Mutations of an antibody Fv directed at an archaeal winged helix-turn-helix regulator

The Fv covers a largely helical surface of an archaeal winged helix-turn-helix transcriptional regulator, along with adjoining loops and a short stretch of strand. This surface is rich in lysine and glutamate, interspersed with aromatic and other nonpolar side chains. All structures and binding changes described here are computational predictions, and none has been checked by experiment.

Target sequence: MKDDKFLKCIVDANRRKILKFLGEGEKCVNEISEFTGIEQSLVSHHLKMLRDCGLVKGRQDGKKTMYSLSDDEIYSIIKMIEKVAYKIIKECE

Starting Fv: VH: QVQLVQSGAEVKKPGASVKVSCKAFGYNFAQSILHWVRQAPGQGLEWVGNIFPEYGSTRYAQKFQGRVTMTRDTSISTAYMELSRLRSDDTAVYYCARVQPSLGGALGSWGQGTMVTVSS VL: DIQMTQSPSSVSASVGDRVTIACQASQYINDYLNWYQQRPGKAPQLLIYKASSLLSGVPSRFSGSGSGTDFTLTINSLQPEDFATYYCQQNEDAPLTFGGGTKLEIK

The two are predicted to dock like this:
């Protein structure tokens, strides 16, 4: 199921952090690493996974690949999931 | 060793603009995000925005959107922050700060600050 | 936006004391929480990144703990040079946000 693949791809906190940053527009690996604080080789690994699950697309710009969200609503979905998850967990404490 | 050197203090009237510079030394300026953070007298720290110098891409805090412009000149490793339509509550020390991915994206190096005073 | 609530706003302590400063985020920020020291008239300086990692050159009397939403900075055996204001700051998501600060006064 496509929604199962989507959900599986976003369980990782680092992948969600990358997706949220890409909500601002197109970024290269170095800029993603700089902002998120995730090491470049790990960012590249996650971007490959996100591209394989269709959440991120790449565009070649000279020597660098520029990454963007495949759909702008991905950002909103990630933000809502995290907001609701926090509220539910806080209520169980 | 990393160093960020900012331009000198400015005194401005309400409605004017100010442009603060931040010259970087000791790292690859083009490839590192630079943040701008301000601090009003006796107050805490407030993020203004950032720039990625290689592409000139910027992000601004919502309260400054439309009044702030961040630019750079990579040939001289210098970033600029321009704030327009100044108000008295824009009186603050303005800092540039370098993010470091090896430090989890923390602000590892800070400029000395530029005092901007807005008064009648 | 992620709000950072820092407490206490000020504390007065003696040399040799142990001081603990709390910081709470309005959302999960995992371990993307940083601590800065600002001495009077100076720019902030990084002390701790990723909640608990001590920056090279920072004295071992400083330590950080916590994850998710609740974080603490601890200064063991307080020294005179530790008189400063301390800020927590999250970098999980933009905009970057800071706690309100804790002013540490040495008796």
């Amino acid at each position: 199921m496509k929604d199962d693949k989507f959900l599986k791809c976003i369980v990782d906190a680092n992948r969600r952090k990358i997706l949220k940053f890409l909500g601002e527009g197109e970024k290269c690996v170095n800029e993603i690493s700089e902002f998120t604080g995730i090491e470049q080789s790990l960012v590249s690994h996650h971007l490959k996974m996100l591209r394989d699950c269709g959440l991120v697309k790449g565009r070649q710009d000279g020597k660098k690949t520029m990454y963007s969200l495949s759909d702008d609503e991905i950002y909103s979905i990630i933000k809502m999931i995290e907001k609701v998850a926090y509220k539910i967990i806080k209520e169980c404490e | 060793q990393v160093q960020l050197v900012q331009s000198g203090a400015e005194v401005k009237k309400p409605g004017a603009s100010v442009k603060v510079s931040c010259k970087a030394f000791g790292y690859n300026f083009a490839q590192s995000i630079l943040h701008w953070v301000r601090q009003a007298p006796g107050q805490g720290l407030e993020w203004v925005g950032n720039i990625f110098p290689e592409y000139g891409s910027t992000r601004y805090a919502q309260k400054f959107q439309g009044r702030v412009t961040m630019t750079r000149d990579t040939s001289i490793s210098t970033a600029y922050m321009e704030l327009s339509r100044l108000r008295s509550d824009d009186t603050a020390v303005y800092y540039c700060a370098r993010v470091q991915p090896s430090l989890g994206g923390a602000l590892g190096s800070w400029g000395q600050g530029t005092m901007v005073t807005v008064s009648s | 936006d992620i709000q950072m609530t820092q407490s206490p706003s000020s504390v007065s302590a003696s040399v040799g004391d142990r001081v603990t400063i709390a910081c709470q985020a309005s959302q999960y920020i995992n371990d993307y929480l940083n601590w800065y020291q600002q001495r009077p008239g100076k720019a902030p300086q990084l002390l701790i990144y990723k909640a608990s990692s001590l920056l090279s050159g920072v004295p071992s009397r400083f330590s950080g703990s916590g994850s998710g939403t609740d974080f603490t900075l601890t200064i063991n055996s307080l020294q005179p040079e530790d008189f400063a204001t301390y800020y927590c700051q999250q970098n999980e998501d933009a905009p970057l946000t800071f706690g309100g600060g804790t002013k540490l006064e040495i008796k």

Numbering is sequential along each chain. Fv residues are marked heavy or light, and all others belong to the target. Initially, heavy CDR-H1 and CDR-H3 converge on target Glu34, while CDR-H2 meets Glu24, Cys28, Glu31, Lys64 and Met66. Light CDR-L3 faces target Lys17, Lys20, Phe35 and Lys79. Each mutant is made from, and compared with, the current lead, beginning with the starting Fv.

(1) Changing heavy Tyr55 to Ile in CDR-H2 and light Tyr28 to Lys in CDR-L1 is predicted to weaken binding. In the current lead, heavy Tyr55 rests against target Cys28 and Met66, while light Tyr28 only grazes target Tyr86. The mutant cannot be placed reliably, so its contacts are unknown. Loss of aromatic packing is a plausible cause, but the two mutations are not separated, and neither is kept.

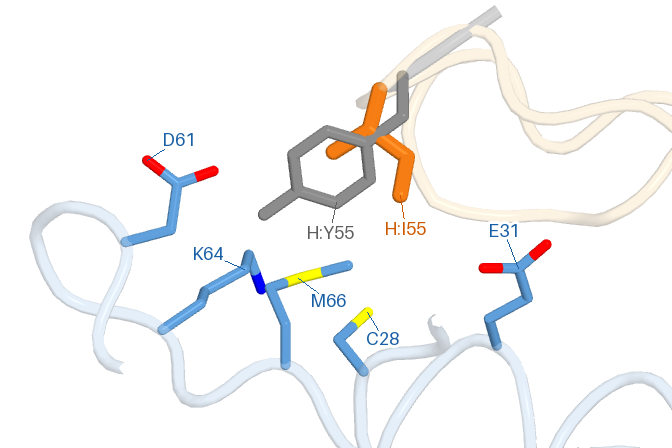
Heavy Tyr55 to Ile near target Cys28, Glu31 and Met66, with the old side chain in gray, the new one in orange and target residues in blue. Only one of the repeated predictions is pictured each time, with dashes for its possible hydrogen bonds; the text goes by what most predictions agree on, which may be fewer bonds.

(2) Heavy Glu54 to Ser, in CDR-H2, leaves predicted binding essentially unchanged. The glutamate forms a salt bridge with target Lys64, whereas serine makes no lasting contact. Elsewhere, light Leu96 comes to lie against target Phe35. The bridge may be worth little as glutamate forms it, or the added packing may offset its loss. The starting Fv remains the current lead.

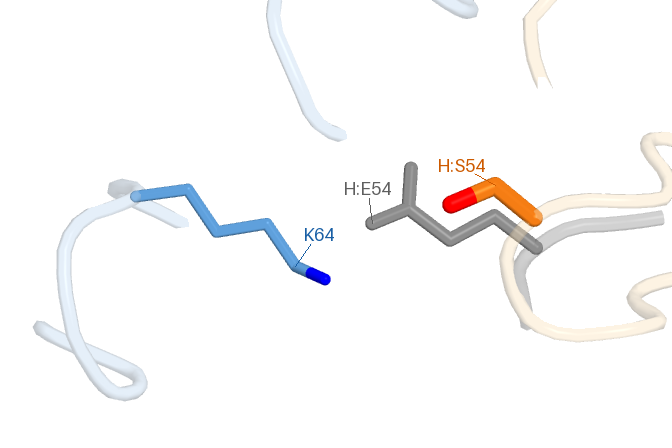
Heavy Glu54 to Ser, shown with target Lys64.

(3) Heavy Glu54 to Asp is predicted to strengthen binding greatly. Aspartate preserves the salt bridge to target Lys64 with a side chain one methylene shorter. Its neighbor, heavy Tyr55, now packs against target Glu31 and hydrogen-bonds to both that residue and the backbone of Cys28. The shorter link probably lets the loop settle in a way that better seats the tyrosine. This mutant becomes the current lead.

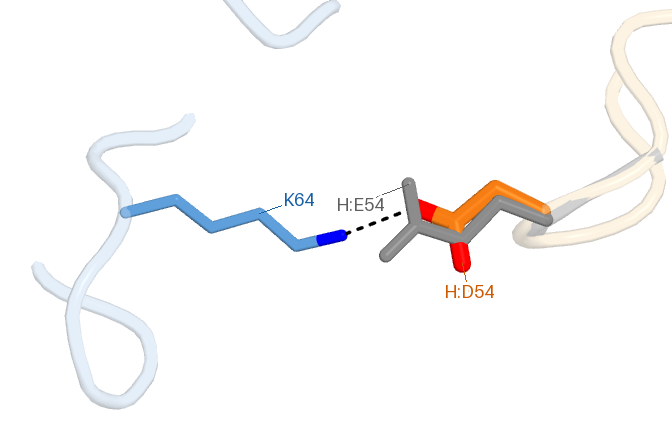
Heavy Glu54 to Asp, shown with target Lys64.

(4) With heavy Gly105 to Phe in CDR-H3, the Fv is far less likely to bind, by the model. The glycine lies at the edge of contact with target Glu34 and Gly37, and no dependable arrangement of the complex emerges with phenylalanine. There may be no room for a ring here, or the loop may need the backbone freedom of glycine. The mutation is dropped.

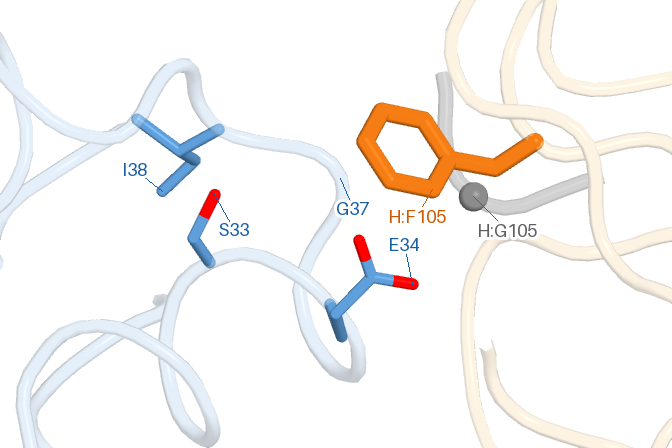
Heavy Gly105 to Phe beside target Ser33, Glu34, Gly37 and Ile38.

(5) Heavy Gly105 to Val is predicted to weaken binding sharply. With valine replacing the glycine that skims target Glu34 and Gly37, the position of the Fv is again uncertain. A similar result from a smaller side chain suggests that even modest bulk, or a stiffer backbone, suits this site poorly. Glycine stays.

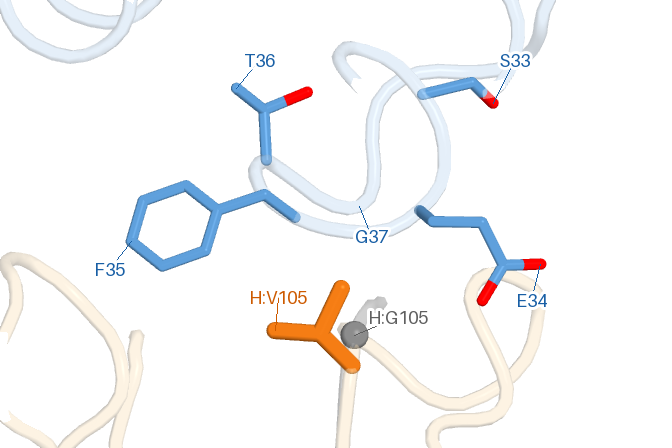
Heavy Gly105 to Val alongside the target segment from Ser33 to Gly37.

(6) Combining heavy Ser32 to Gly in CDR-H1 with heavy Gly104 to Leu in CDR-H3 makes binding much less likely, by the model. Removing the serine hydroxyl reduces a hydrogen bond with target Glu34 to a marginal contact. The leucine packs against target Gly37, where glycine only brushed Thr36 and Gly37. The lost hydrogen bond, an altered CDR-H3 conformation or both could be responsible, and the current lead stands.

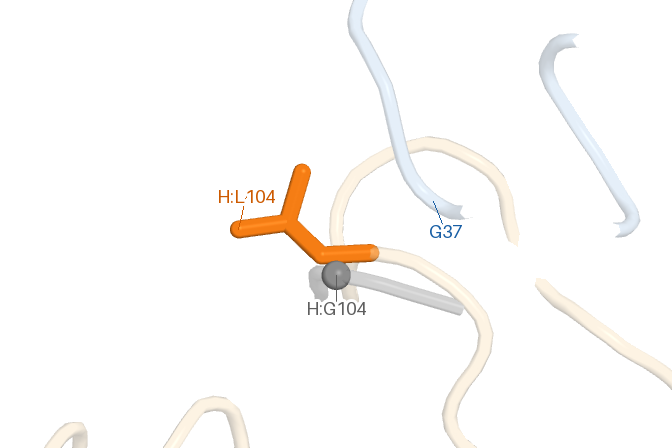
Heavy Gly104 to Leu next to target Gly37.

(7) Light Asp93 to Glu and light Ala94 to Leu, adjacent in CDR-L3, are together predicted to strengthen binding. The aspartate lies against target Lys20 but forms a salt bridge only with Lys79; the longer glutamate bridges both, although it also nears the like charge of Glu82. Leucine extends the alanine's contact with target Phe35 to include Phe21. Greater reach plausibly suits both the basic and the aromatic patch, though neither mutation can be credited alone. Nearby, light Gln27 meets target Tyr86, light Tyr32 hydrogen-bonds to the Thr36 backbone, and the backbone of light Glu92 bonds to Lys17. Heavy Ser57 loses a hydrogen bond to target Lys27. Both mutations enter the current lead.

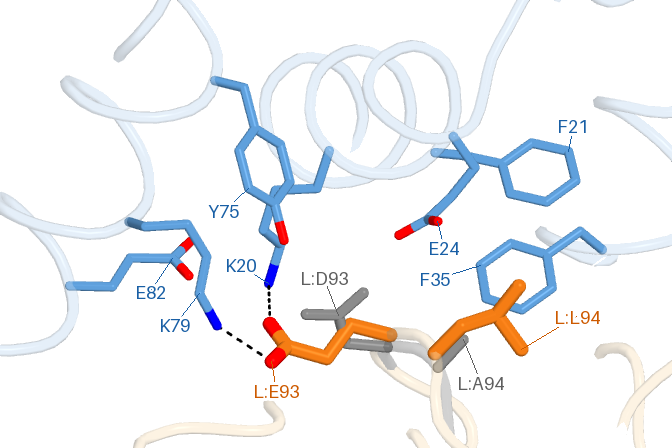
Light Asp93 to Glu and light Ala94 to Leu among target Lys20, Phe21, Phe35, Lys79 and Glu82.

(8) For heavy Phe52 to Val in CDR-H2 with light Leu96 to Phe in CDR-L3, the prediction is much weaker binding. Heavy Phe52 spreads across target Cys28, Asn30 and Glu31, while light Leu96 scarcely reaches Phe35. The mutant yields no trustworthy complex. Valine may cover too little surface, or the new ring may crowd the interface. Neither mutation is retained.

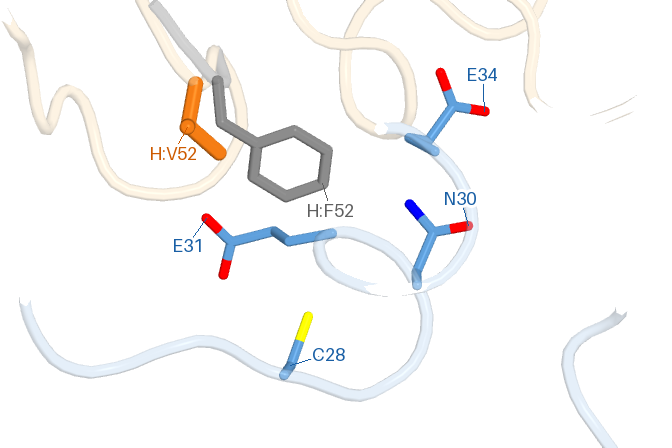
Heavy Phe52 to Val with target Cys28, Asn30, Glu31 and Glu34.

(9) The mutant carrying heavy Tyr55 to Asp and, in CDR-L3, light Glu92 to Tyr is far less likely to bind, by the model. Heavy Asp55 lacks the tyrosine's hydrogen bonds and its packing against target Cys28, Glu31, Lys64 and Met66, and instead sets a probably repulsive charge beside Glu31. Light Tyr92 exchanges a salt bridge with target Lys20 for packing against Lys17, Lys20 and Glu82 and a hydrogen bond to Glu82. Heavy Ser57, heavy Val99 and light Gln27 also lose contacts. The pair is set aside.

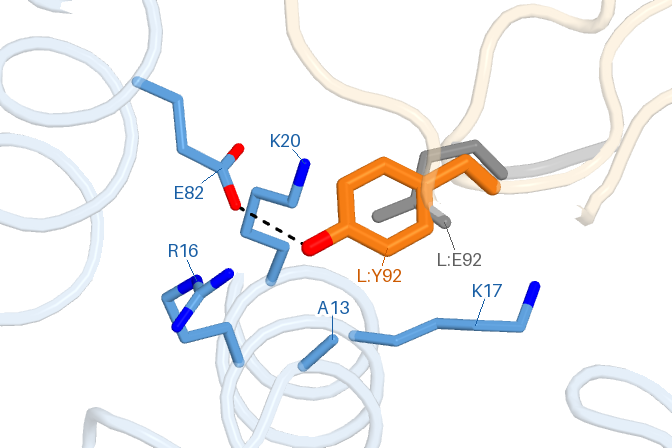
Light Glu92 to Tyr amid target Ala13, Arg16, Lys17, Lys20 and Glu82.

(10) Light Glu92 to Tyr alone is predicted to weaken binding. Tyrosine keeps the backbone hydrogen bond to target Lys17, lies against Lys20 and Glu82, and replaces the like-charge approach to Glu82 with a hydrogen bond. However, the salt bridge to Lys20 disappears, as does the contact of light Gln27 with Tyr86, and these losses apparently outweigh the gains. The steeper decline in mutant 9 implies a further cost from heavy Asp55. The current lead is unchanged.

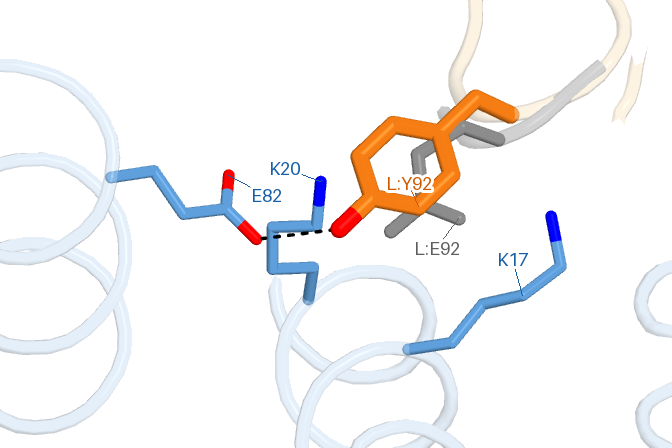
Light Glu92 to Tyr with target Lys17, Lys20 and Glu82.

(11) After light Tyr28 to Val, the Fv is about as likely to bind as before, by the model. In the current lead the tyrosine leans on target Ile89, whereas valine makes only glancing contact with Tyr86 and Ile89. This packing appears to contribute little. The mutation is not carried forward.

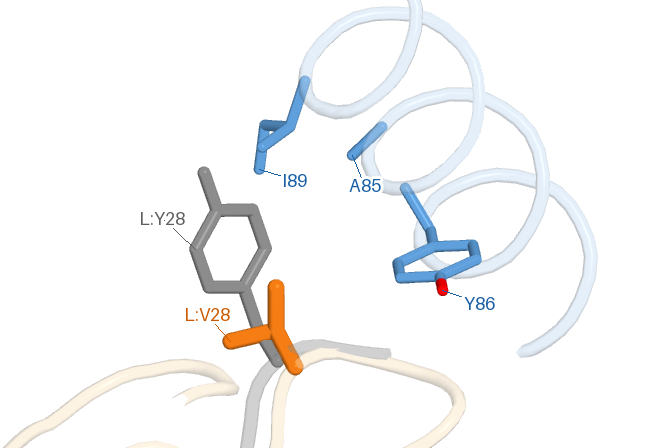
Light Tyr28 to Val opposite target Ala85, Tyr86 and Ile89.

(12) Heavy Arg59 to Ala, in CDR-H2, is predicted to strengthen binding. Alanine still touches target Glu24 but lacks the arginine's salt bridge to it. Heavy Ser57 switches its hydrogen bond from target Glu31 to Lys27, and light Glu93 adds packing against Lys79. These contacts do not clearly explain the gain, although ordering and desolvating the arginine may cost more than its bridge returns. The mutant becomes the current lead.

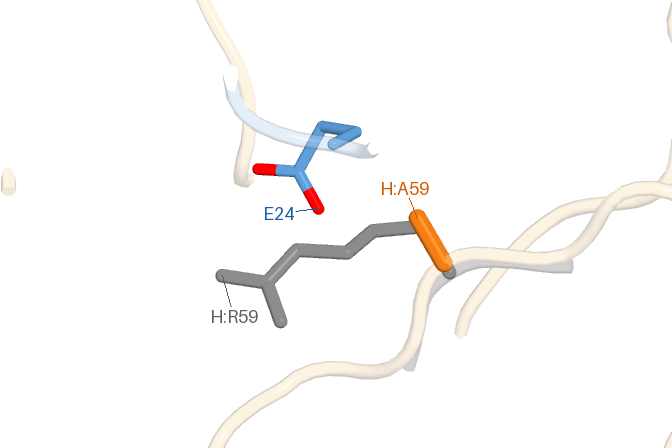
Heavy Arg59 to Ala beside target Glu24.

(13) Heavy Tyr55 to Phe together with light Glu92 to Asp makes binding less likely, by the model. Phenylalanine packs against target Cys28, Lys64 and Met66, but loses the Glu31 contact and, lacking a hydroxyl, the hydrogen bonds to Glu31 and the Cys28 backbone. Light Asp92 reproduces the glutamate's contacts, while the preceding shifts at heavy Ser57 and light Glu93 are reversed. The missing hydroxyl is a plausible cause but is not tested alone. Neither mutation is adopted.

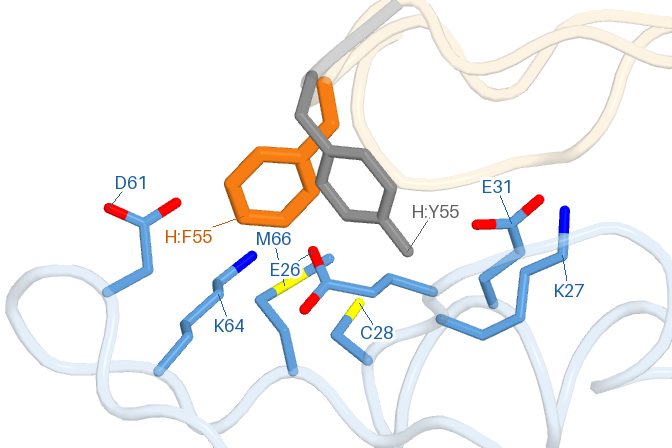
Heavy Tyr55 to Phe near target Lys27, Cys28, Glu31, Lys64 and Met66.

(14) Heavy Asp54 to Glu, paired with heavy Val99 to Arg in CDR-H3, is predicted to weaken binding severely. In the current lead, the aspartate pairs with target Lys64 and the valine sits against Glu34; the mutant's contacts cannot be assigned with confidence. Arginine might be too bulky despite its complementary charge, but reversing mutation 3 could itself account for the loss. The current lead is kept.

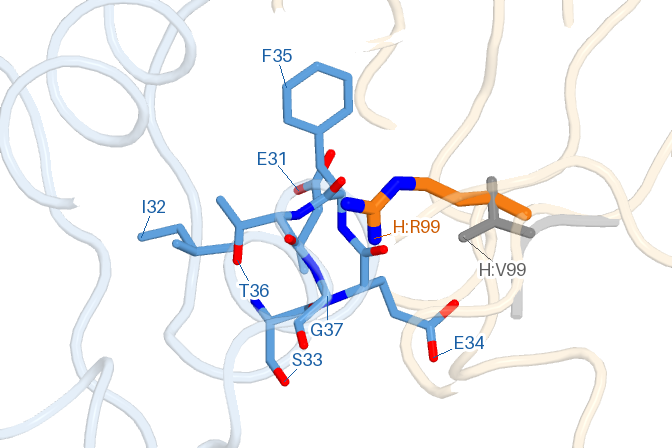
Heavy Val99 to Arg, superimposed on the pose of the current lead, with target residues Glu31 to Gly37.

(15) Heavy Gly104 to Ser has no appreciable effect on predicted binding. Both residues lightly skirt target Phe35, Thr36 and Gly37, so a small polar side chain seems to be tolerated without adding an interaction. Glycine is retained.

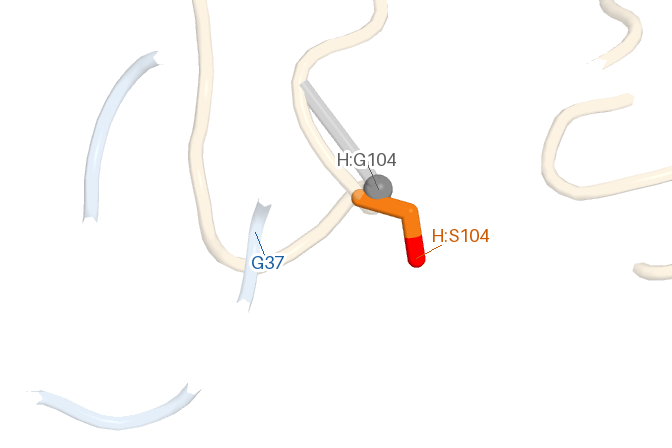
Heavy Gly104 to Ser next to target Gly37.

The best design overall is mutant 12, which carries heavy Glu54 to Asp, heavy Arg59 to Ala, light Asp93 to Glu and light Ala94 to Leu. Its interface is modelled with confidence, and it is predicted to bind far more strongly than the starting Fv.

Final Fv: VH: QVQLVQSGAEVKKPGASVKVSCKAFGYNFAQSILHWVRQAPGQGLEWVGNIFPDYGSTAYAQKFQGRVTMTRDTSISTAYMELSRLRSDDTAVYYCARVQPSLGGALGSWGQGTMVTVSS VL: DIQMTQSPSSVSASVGDRVTIACQASQYINDYLNWYQQRPGKAPQLLIYKASSLLSGVPSRFSGSGSGTDFTLTINSLQPEDFATYYCQQNEELPLTFGGGTKLEIK

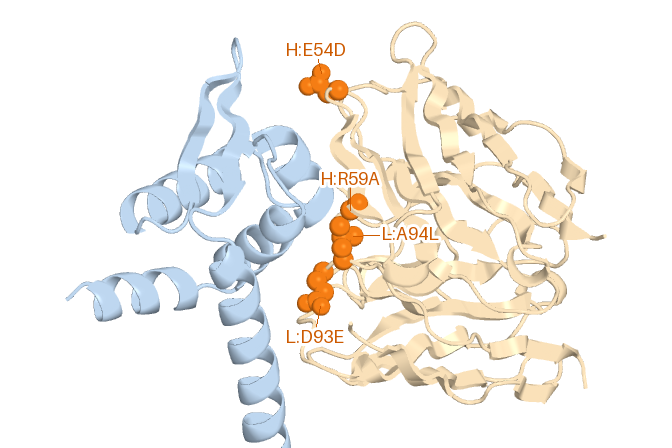
The whole final complex, with the target in pale blue, the Fv in pale orange and side chains that differ from the start as orange spheres.

In CDR-H2, the predictions favor a short acid at heavy 54 facing target Lys64, with aromatic residues at heavy 52 and 55 over Cys28 and Glu31. Tyrosine at heavy 55 supplies both packing and hydrogen bonds. Alanine is preferred to arginine at heavy 59, even beside target Glu24. Heavy Ser32, Ile33, Val99 and Pro101 surround target Glu34 with hydrogen bonds and compact packing, although their individual contributions are untested. In CDR-L3, the favored combination places acids at light 92 and 93 toward target Lys20 and Lys79, and leucine at light 94 against Phe21 and Phe35. The predictions argue against bulky or branched residues in place of heavy Gly105, a negative charge at heavy 55, and trading the salt bridge of light 92 for aromatic packing.